The target is a DNA primase/polymerase bifunctional N-terminal domain-containing protein from Antrihabitans.

Target sequence: MGTVTHLPNVGAILAQEYASRGWTVESTAIGLELVASATVCGVELPAGTASRIQQFLRVHMLAGPVLEVPGTGRHVFLASTAKSGSNAVVALRSLGAIVHTAGARIPLPPTYLLTGPVRWAPGSVATHLPPLVAVSAALRTHTPVRRPLVAAS

Starting minibinder: MDEFLKEKLEAIKKIAKSLPEEERKEFEKLFEELSEKLSWAGFFVIFVYFVHALENSDDPKAEKYLKEVEKLFDKFLEEYREYLEKLEQ

The predicted pose of the binder on its target:
């Protein structure tokens, strides 16, 4: 190993690791941010719903990275989408999800917000992004849309 | 239930025949596995990847095929949601 002019810091190591996954990541004063792109997005859901969706995706072998954003009671699923867009974005928004699309910034570890550290949720699978349609389909199977049979009784 | 899933398998096999040869080969293996053992989870996964592949396809006909698959997926998801709701009760 040649002379190191400085030791790599944790932020630089993590940024390089995230970049190796194909993510666009930028440094901030308080950590790192993912910059959503035409092919990488985030789906923000309340923690209770997010836990059910994460488990459902895990059972289907479609689990991926999930962020816990402290103080908000919300989690962010990272997913891949087509450059031309996806009908899944519209579906997710119609079900009340916040969908972070190209240009949006999503805090990543080791970001430390005023409310605490951004963390990967327990059981997150960090190496591959599930298709966005997986997240939208999972949400559709767990969101009671007026449950026509039950509501009609 | 087996009848509904068998119908969906045949429908997606038909659409897959219209795909470019490279994509068709990848899905043929999945169809064989699914025909061996029909399952709600297996269909969910296949539909997800089929839609994803078409969304990312450079084939000019991909948009037509995507709409057909999305219709099938919508119907499948309605039935899967009802099935899952019954299990919770």
């Amino acid at each position: 190993m040649g002379t190191v002019t400085h030791l790599p810091n944790v932020g630089a190591i993590l940024a390089q690791e995230y970049a190796s996954r194909g993510w666009t990541v930028e440094s901030t004063a308080i950590g790192l941010e993912l910059v959503a792109s035409a092919t990488v997005c985030g789906v923000e859901l309340p923690a209770g719903t997010a836990s059910r969706i994460q488990q459902f995706l895990r059972v289907h072998m479609l689990a991926g990275p999930v962020l816990e954003v402290p103080g908000t009671g919300r989690h962010v699923f990272l997913a891949s989408t087509a450059k031309s867009g996806s009908n899944a974005v519209v579906a997710l928004r119609s079900l009340g999800a916040i969908v972070h699309t190209a240009g949006a910034r999503i805090p990543l570890p080791p970001t430390y917000l005023l409310t605490g550290p951004v963390r990967w949720a327990p059981g997150s699978v960090a190496t591959h992004l599930p298709p966005l349609v997986a997240v939208s389909a999972a949400l559709r199977t767990h969101t009671p849309v007026r449950r026509p049979l039950v509501a009609a009784s | 239930m087996d009848e509904f899933l068998k119908e969906k398998l045949e429908a997606i096999k038909k659409i897959a025949k219209s795909l470019p040869e490279e994509e068709r080969k990848e899905f043929e293996k999945l169809f064989e596995e699914l025909s061996e053992k029909l399952s709600w989870a297996g269909f969910f996964v296949i539909f997800v990847y089929f839609v994803h592949a078409l969304e990312n396809s450079d084939d000019p006909k991909a948009e037509k095929y995507l709409k057909e698959v999305e219709k099938l997926f919508d119907k499948f998801l309605e039935e899967y949601r009802e099935y899952l709701e019954k299990l919770e009760q």

All structures here are predicted, and each effect described rests on a model's assessment of the interface, not on measurement.

The first round changes the binder's phenylalanine 44 to asparagine, glutamate 55 to leucine and aspartate 74 to tryptophan. By the model, this variant is far less likely to bind, and it cannot be placed reliably. In the starting design, Phe44 lies against the target's Phe56, His60, Leu62 and Ala137, Glu55 hydrogen-bonds to target Ser86, and Asp74 forms a salt bridge with target Arg140. Losing any of these could contribute.

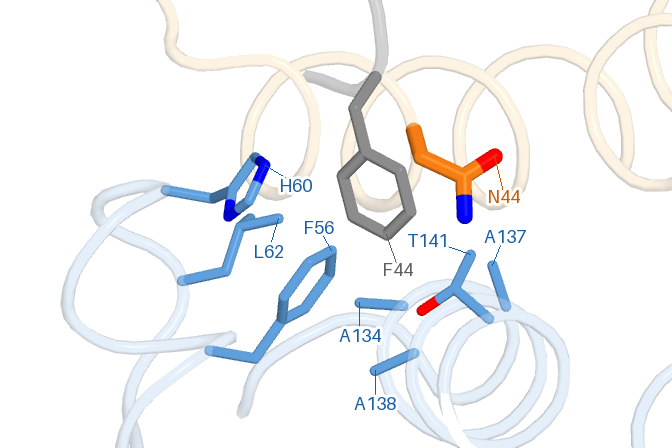
Phenylalanine 44 to asparagine, overlaid on the earlier pose near target Phe56, His60 and Leu62, with old side chains gray, new ones orange and target residues blue. Here and below, any dashes link polar atoms that lie close in one sampled model; the discussion ignores those that don't recur across predictions.

Next, valine 48 goes to alanine, phenylalanine 73 to tyrosine and glutamine 89 to alanine. Computed binding drops sharply, with no dependable pose. Val48 ordinarily touches the target's Leu62, Pro131, Val133 and Ala134, a nonpolar patch that alanine may be too small to fill. Tyrosine also brings a hydroxyl to the ring resting on target Ala137.

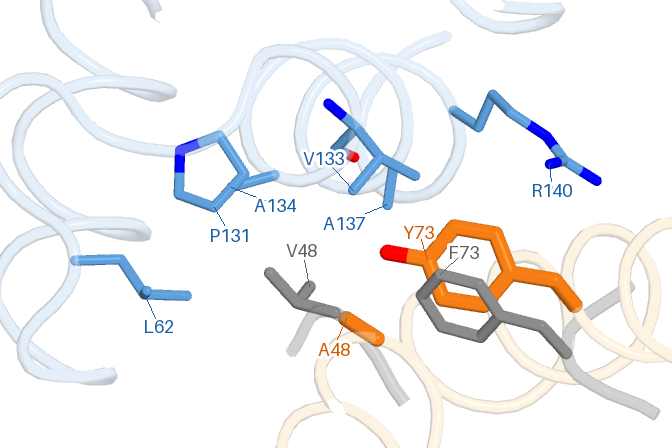
Valine 48 to alanine and phenylalanine 73 to tyrosine, overlaid on the earlier pose near target Leu62, Val133 and Ala137.

Changing phenylalanine 73 to histidine, tyrosine 80 to asparagine and leucine 84 to alanine gives a much poorer predicted binder. Its placement is uncertain. Tyr80 normally covers the target's Phe56 and His60 and hydrogen-bonds to the latter, and short asparagine probably cannot do both. Leu84 only grazes the target to begin with.

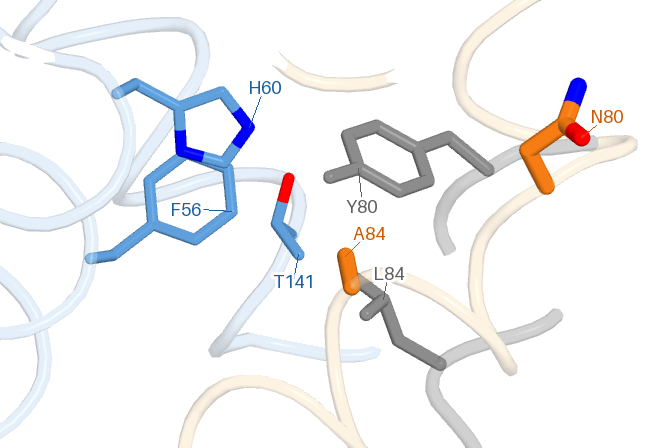
Tyrosine 80 to asparagine and leucine 84 to alanine, with target Phe56, His60 and Thr141.

Round four combines tyrosine 49 to phenylalanine, phenylalanine 73 to tyrosine and glutamine 89 to methionine, and is predicted to weaken binding greatly. Residue 49 keeps target Leu62 but loses Pro131, while Tyr73 gains a hydrogen bond to the backbone of target Val133. Burying a hydroxyl may cost more than that bond returns, though this substitution is never tested alone.

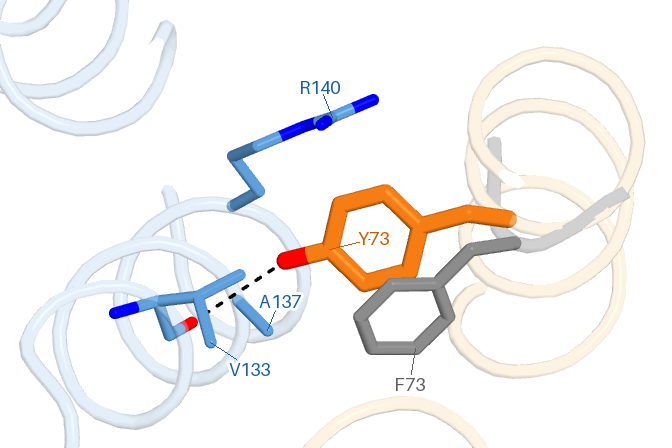
Phenylalanine 73 to tyrosine, with target Val133, Ala137 and Arg140.

With phenylalanine 44 to valine, asparagine 56 to leucine and glutamate 88 to leucine, computed binding is essentially unchanged. Val44 reaches only target His60, neighboring Val45 loses that residue, and the binder's Leu56 just brushes target Thr81 and Ala82. The contacts do not explain this tolerance, but the ring at 44 appears dispensable here. The starting sequence remains the best design so far.

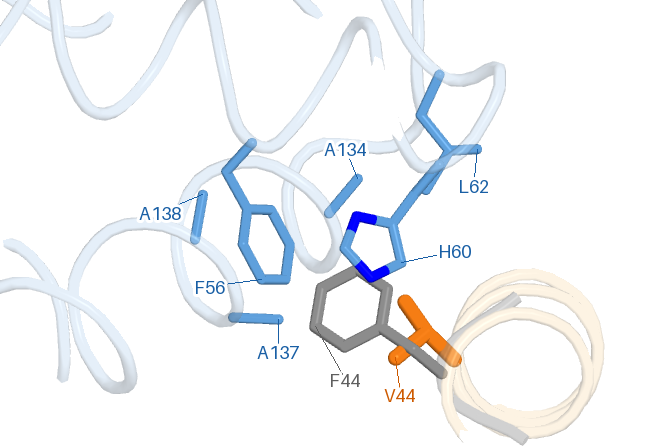
Phenylalanine 44 to valine, with target Phe56, His60 and Leu62.

Substituting glutamate 55 to valine, asparagine 56 to lysine and phenylalanine 73 to asparagine is predicted to destabilize the complex severely. No trustworthy structure emerges. Valine cannot reproduce the hydrogen bond to target Ser86, and asparagine offers target Ala137 little nonpolar surface.

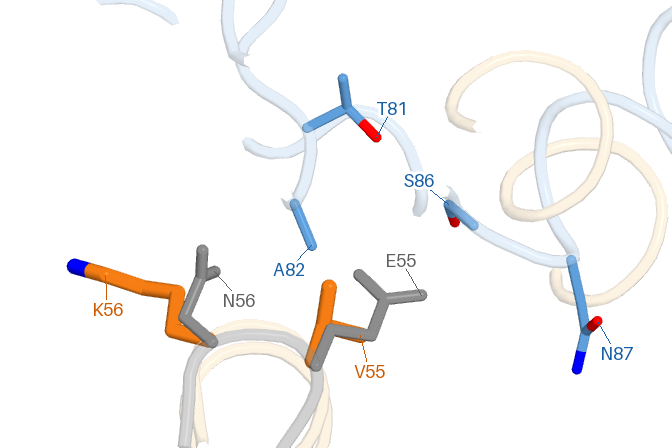
Glutamate 55 to valine and asparagine 56 to lysine, overlaid on the earlier pose near target Ala82 and Ser86.

Round seven takes phenylalanine 44 to glutamine, glutamate 55 to aspartate and glutamate 70 to glutamine. The model finds binding far less likely and settles on no arrangement. Polar glutamine seems a poor match for the largely hydrophobic surroundings of position 44. The other substitutions could disturb the hydrogen bonds to target Ser86 and Asn87.

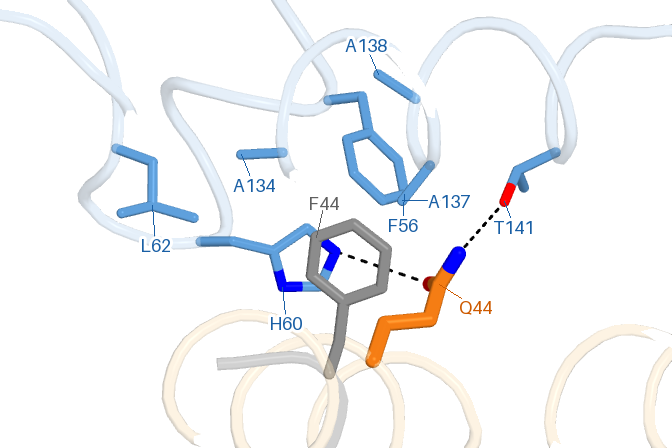
Phenylalanine 44 to glutamine, with target Phe56, Leu62 and Ala137.

Leucine 30 to alanine, histidine 52 to serine and leucine 77 to isoleucine together make a better predicted binder. Ile77, on the binder's fourth helix, keeps the target's Ala137 and Arg140 and adds Thr141, which Tyr80 now reaches too. Ser52 still meets target Pro131, and Ala30 lies outside the interface. Isoleucine's branching may fit the target helix more closely, although credit cannot be divided. All three carry forward in the best design so far.

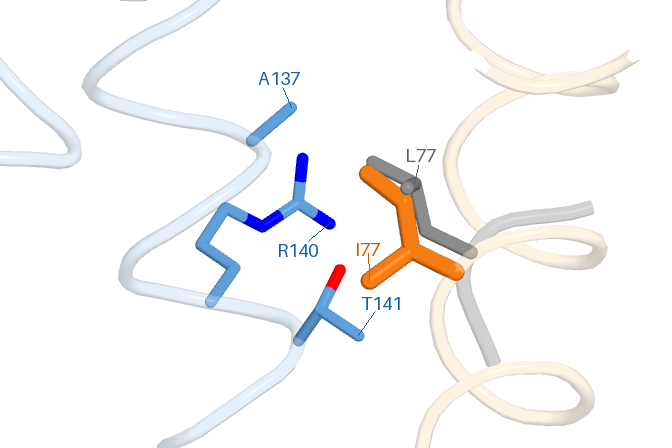
Leucine 77 to isoleucine, with target Ala137, Arg140 and Thr141.

Computed binding is next tested with valine 45 to threonine, tyrosine 49 to asparagine and glutamate 70 to methionine, and it goes down. Thr45 hydrogen-bonds to the backbone of target His60, but Asn49 leaves target Leu62 and Pro131, and Met70 cannot keep the hydrogen bond to target Asn87. The new bond apparently fails to compensate.

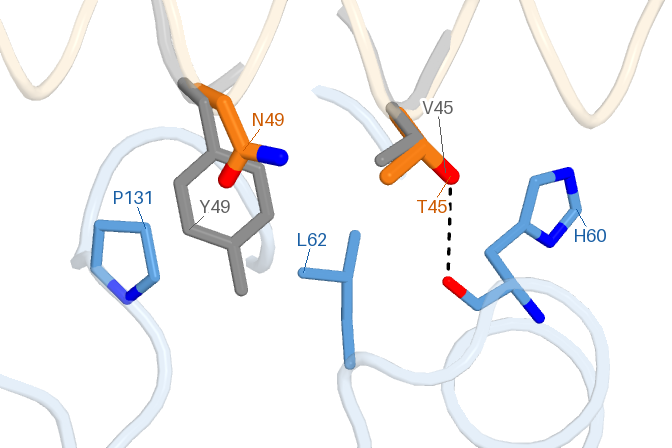
Valine 45 to threonine and tyrosine 49 to asparagine, with target His60, Leu62 and Pro131.

Round ten introduces phenylalanine 27 to methionine, tryptophan 40 to tyrosine and alanine 53 to leucine, and is predicted to strengthen binding. None touches the target consistently, and Tyr49 actually loses its contacts while Val48 loses target Pro131. The interface does not explain the gain, which may reflect how the binder's helices sit together. This becomes the best design so far.

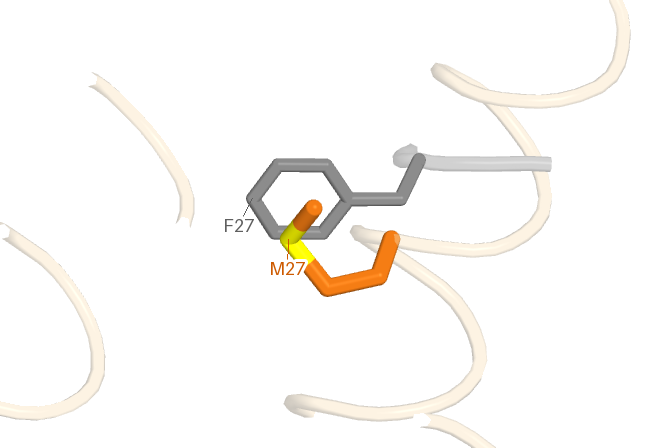
Phenylalanine 27 to methionine, with no target residue near enough to draw.

After phenylalanine 44 to isoleucine, glutamate 55 to aspartate and tyrosine 80 to lysine, the design is much less likely to bind, by the model. Its position is unresolved. Since valine was tolerated at 44, suspicion falls more on shortening Glu55, which by now rests on target Ala82, or on removing Tyr80's ring from target Phe56 and His60.

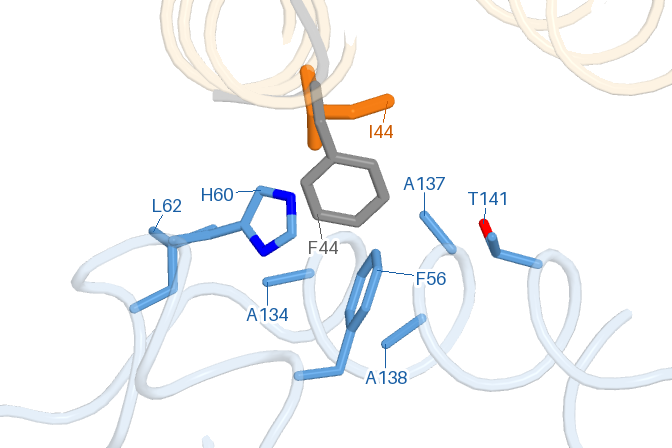
Phenylalanine 44 to isoleucine, overlaid on the earlier pose near target Phe56, His60 and Leu62.

Phenylalanine 44 to glutamate, glutamate 55 to lysine and glutamate 88 to glutamine are predicted to destabilize the complex greatly. Again there is no reliable pose. A charge at 44 would be costly to bury, and Lys55 might be repelled by the target's nearby Lys83.

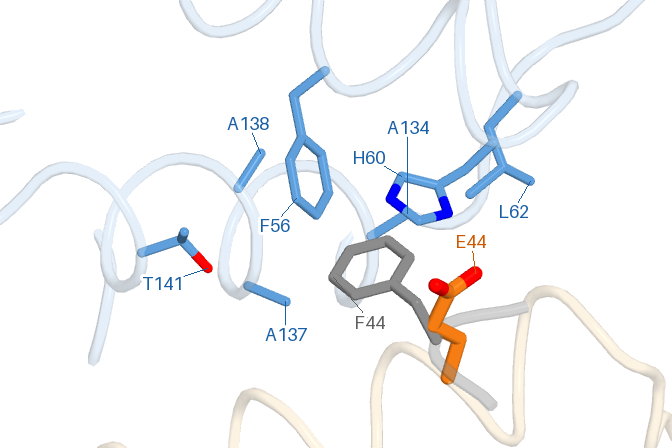
Phenylalanine 44 to glutamate, with target Phe56, Leu62 and Ala137.

Round thirteen makes alanine 41 to serine, glutamate 55 to threonine and asparagine 56 to aspartate, yielding a poorer predicted binder. Ser41, like alanine, only skims target His60. Thr55 gives up target Ala82 to the binder's Asp56, Ser52 leaves target Pro131, and a salt bridge between binder Asp58 and target Lys83 disappears. This edge of the interface seems sensitive to rearrangement.

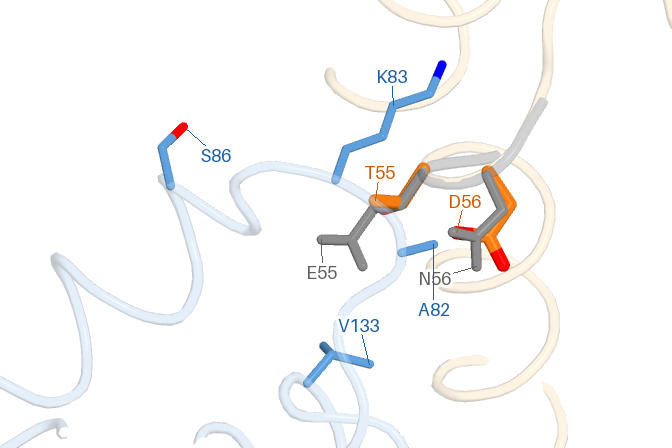
Glutamate 55 to threonine and asparagine 56 to aspartate, with target Ala82, Lys83 and Ser86.

With methionine 27 to leucine, serine 52 to histidine and isoleucine 77 to leucine, computed binding falls. Residues 77 and 80 both lose target Thr141 and the Asp58 salt bridge breaks, although Val48 and Tyr49 each recover a contact. Two of these substitutions reverse round eight, which supports the Ser52 and Ile77 pairing without separating it from position 27.

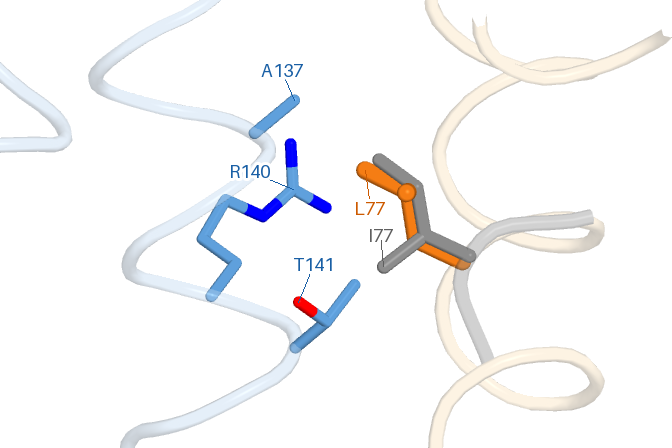
Isoleucine 77 to leucine, with target Ala137, Arg140 and Thr141.

Serine 52 to lysine, glutamate 55 to phenylalanine and glutamate 82 to glutamine are predicted to weaken binding substantially. Phe55 spreads over the target's Ala82, Lys83 and Ser86, but the binder shifts. Asp58 loses its salt bridge, Ile77 loses target Ala137 and Tyr80 loses target Thr141. Extra contact at one edge apparently comes at the expense of the fit elsewhere.

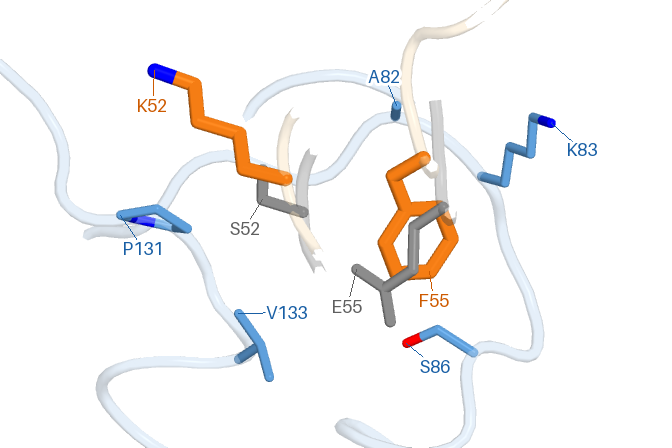
Glutamate 55 to phenylalanine and serine 52 to lysine, with target Ala82, Lys83 and Pro131.

The best design overall comes from round ten and carries Met27, Ala30, Tyr40, Ser52, Leu53 and Ile77. It is a better predicted binder than the start, with a confidently modelled interface.

Final sequence: MDEFLKEKLEAIKKIAKSLPEEERKEMEKAFEELSEKLSYAGFFVIFVYFVSLLENSDDPKAEKYLKEVEKLFDKFIEEYREYLEKLEQ

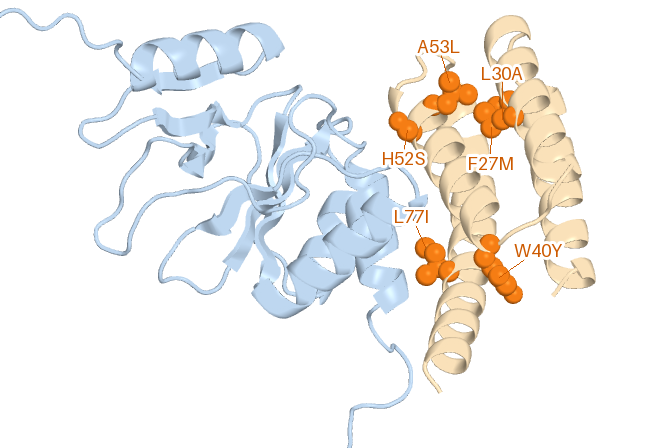
The final complex, with the target pale blue, the binder pale orange and substituted side chains as orange spheres.

For this target, the predictions favor a nonpolar face built from the binder's third and fourth helices. Phe44 and Val48 cover the surface around target Leu62, Phe73 and Ile77 lie on target Ala137, and Tyr80 gives target His60 both a ring and a hydrogen bond. Position 44 can accept valine, and small serine suits 52 alongside Ile77. At the rim, the predictions favor acidic side chains: Glu55 by target Ala82, Asp58 with target Lys83, Glu70 with target Asn87 and Asp74 with target Arg140.

They disfavor polar groups at 44 and 73, a smaller residue at 48, and losing the ring at 80. Every variant that replaces Glu55 also fares worse, including all those with a polar residue at 44. Because substitutions always come in threes, these preferences remain inferences.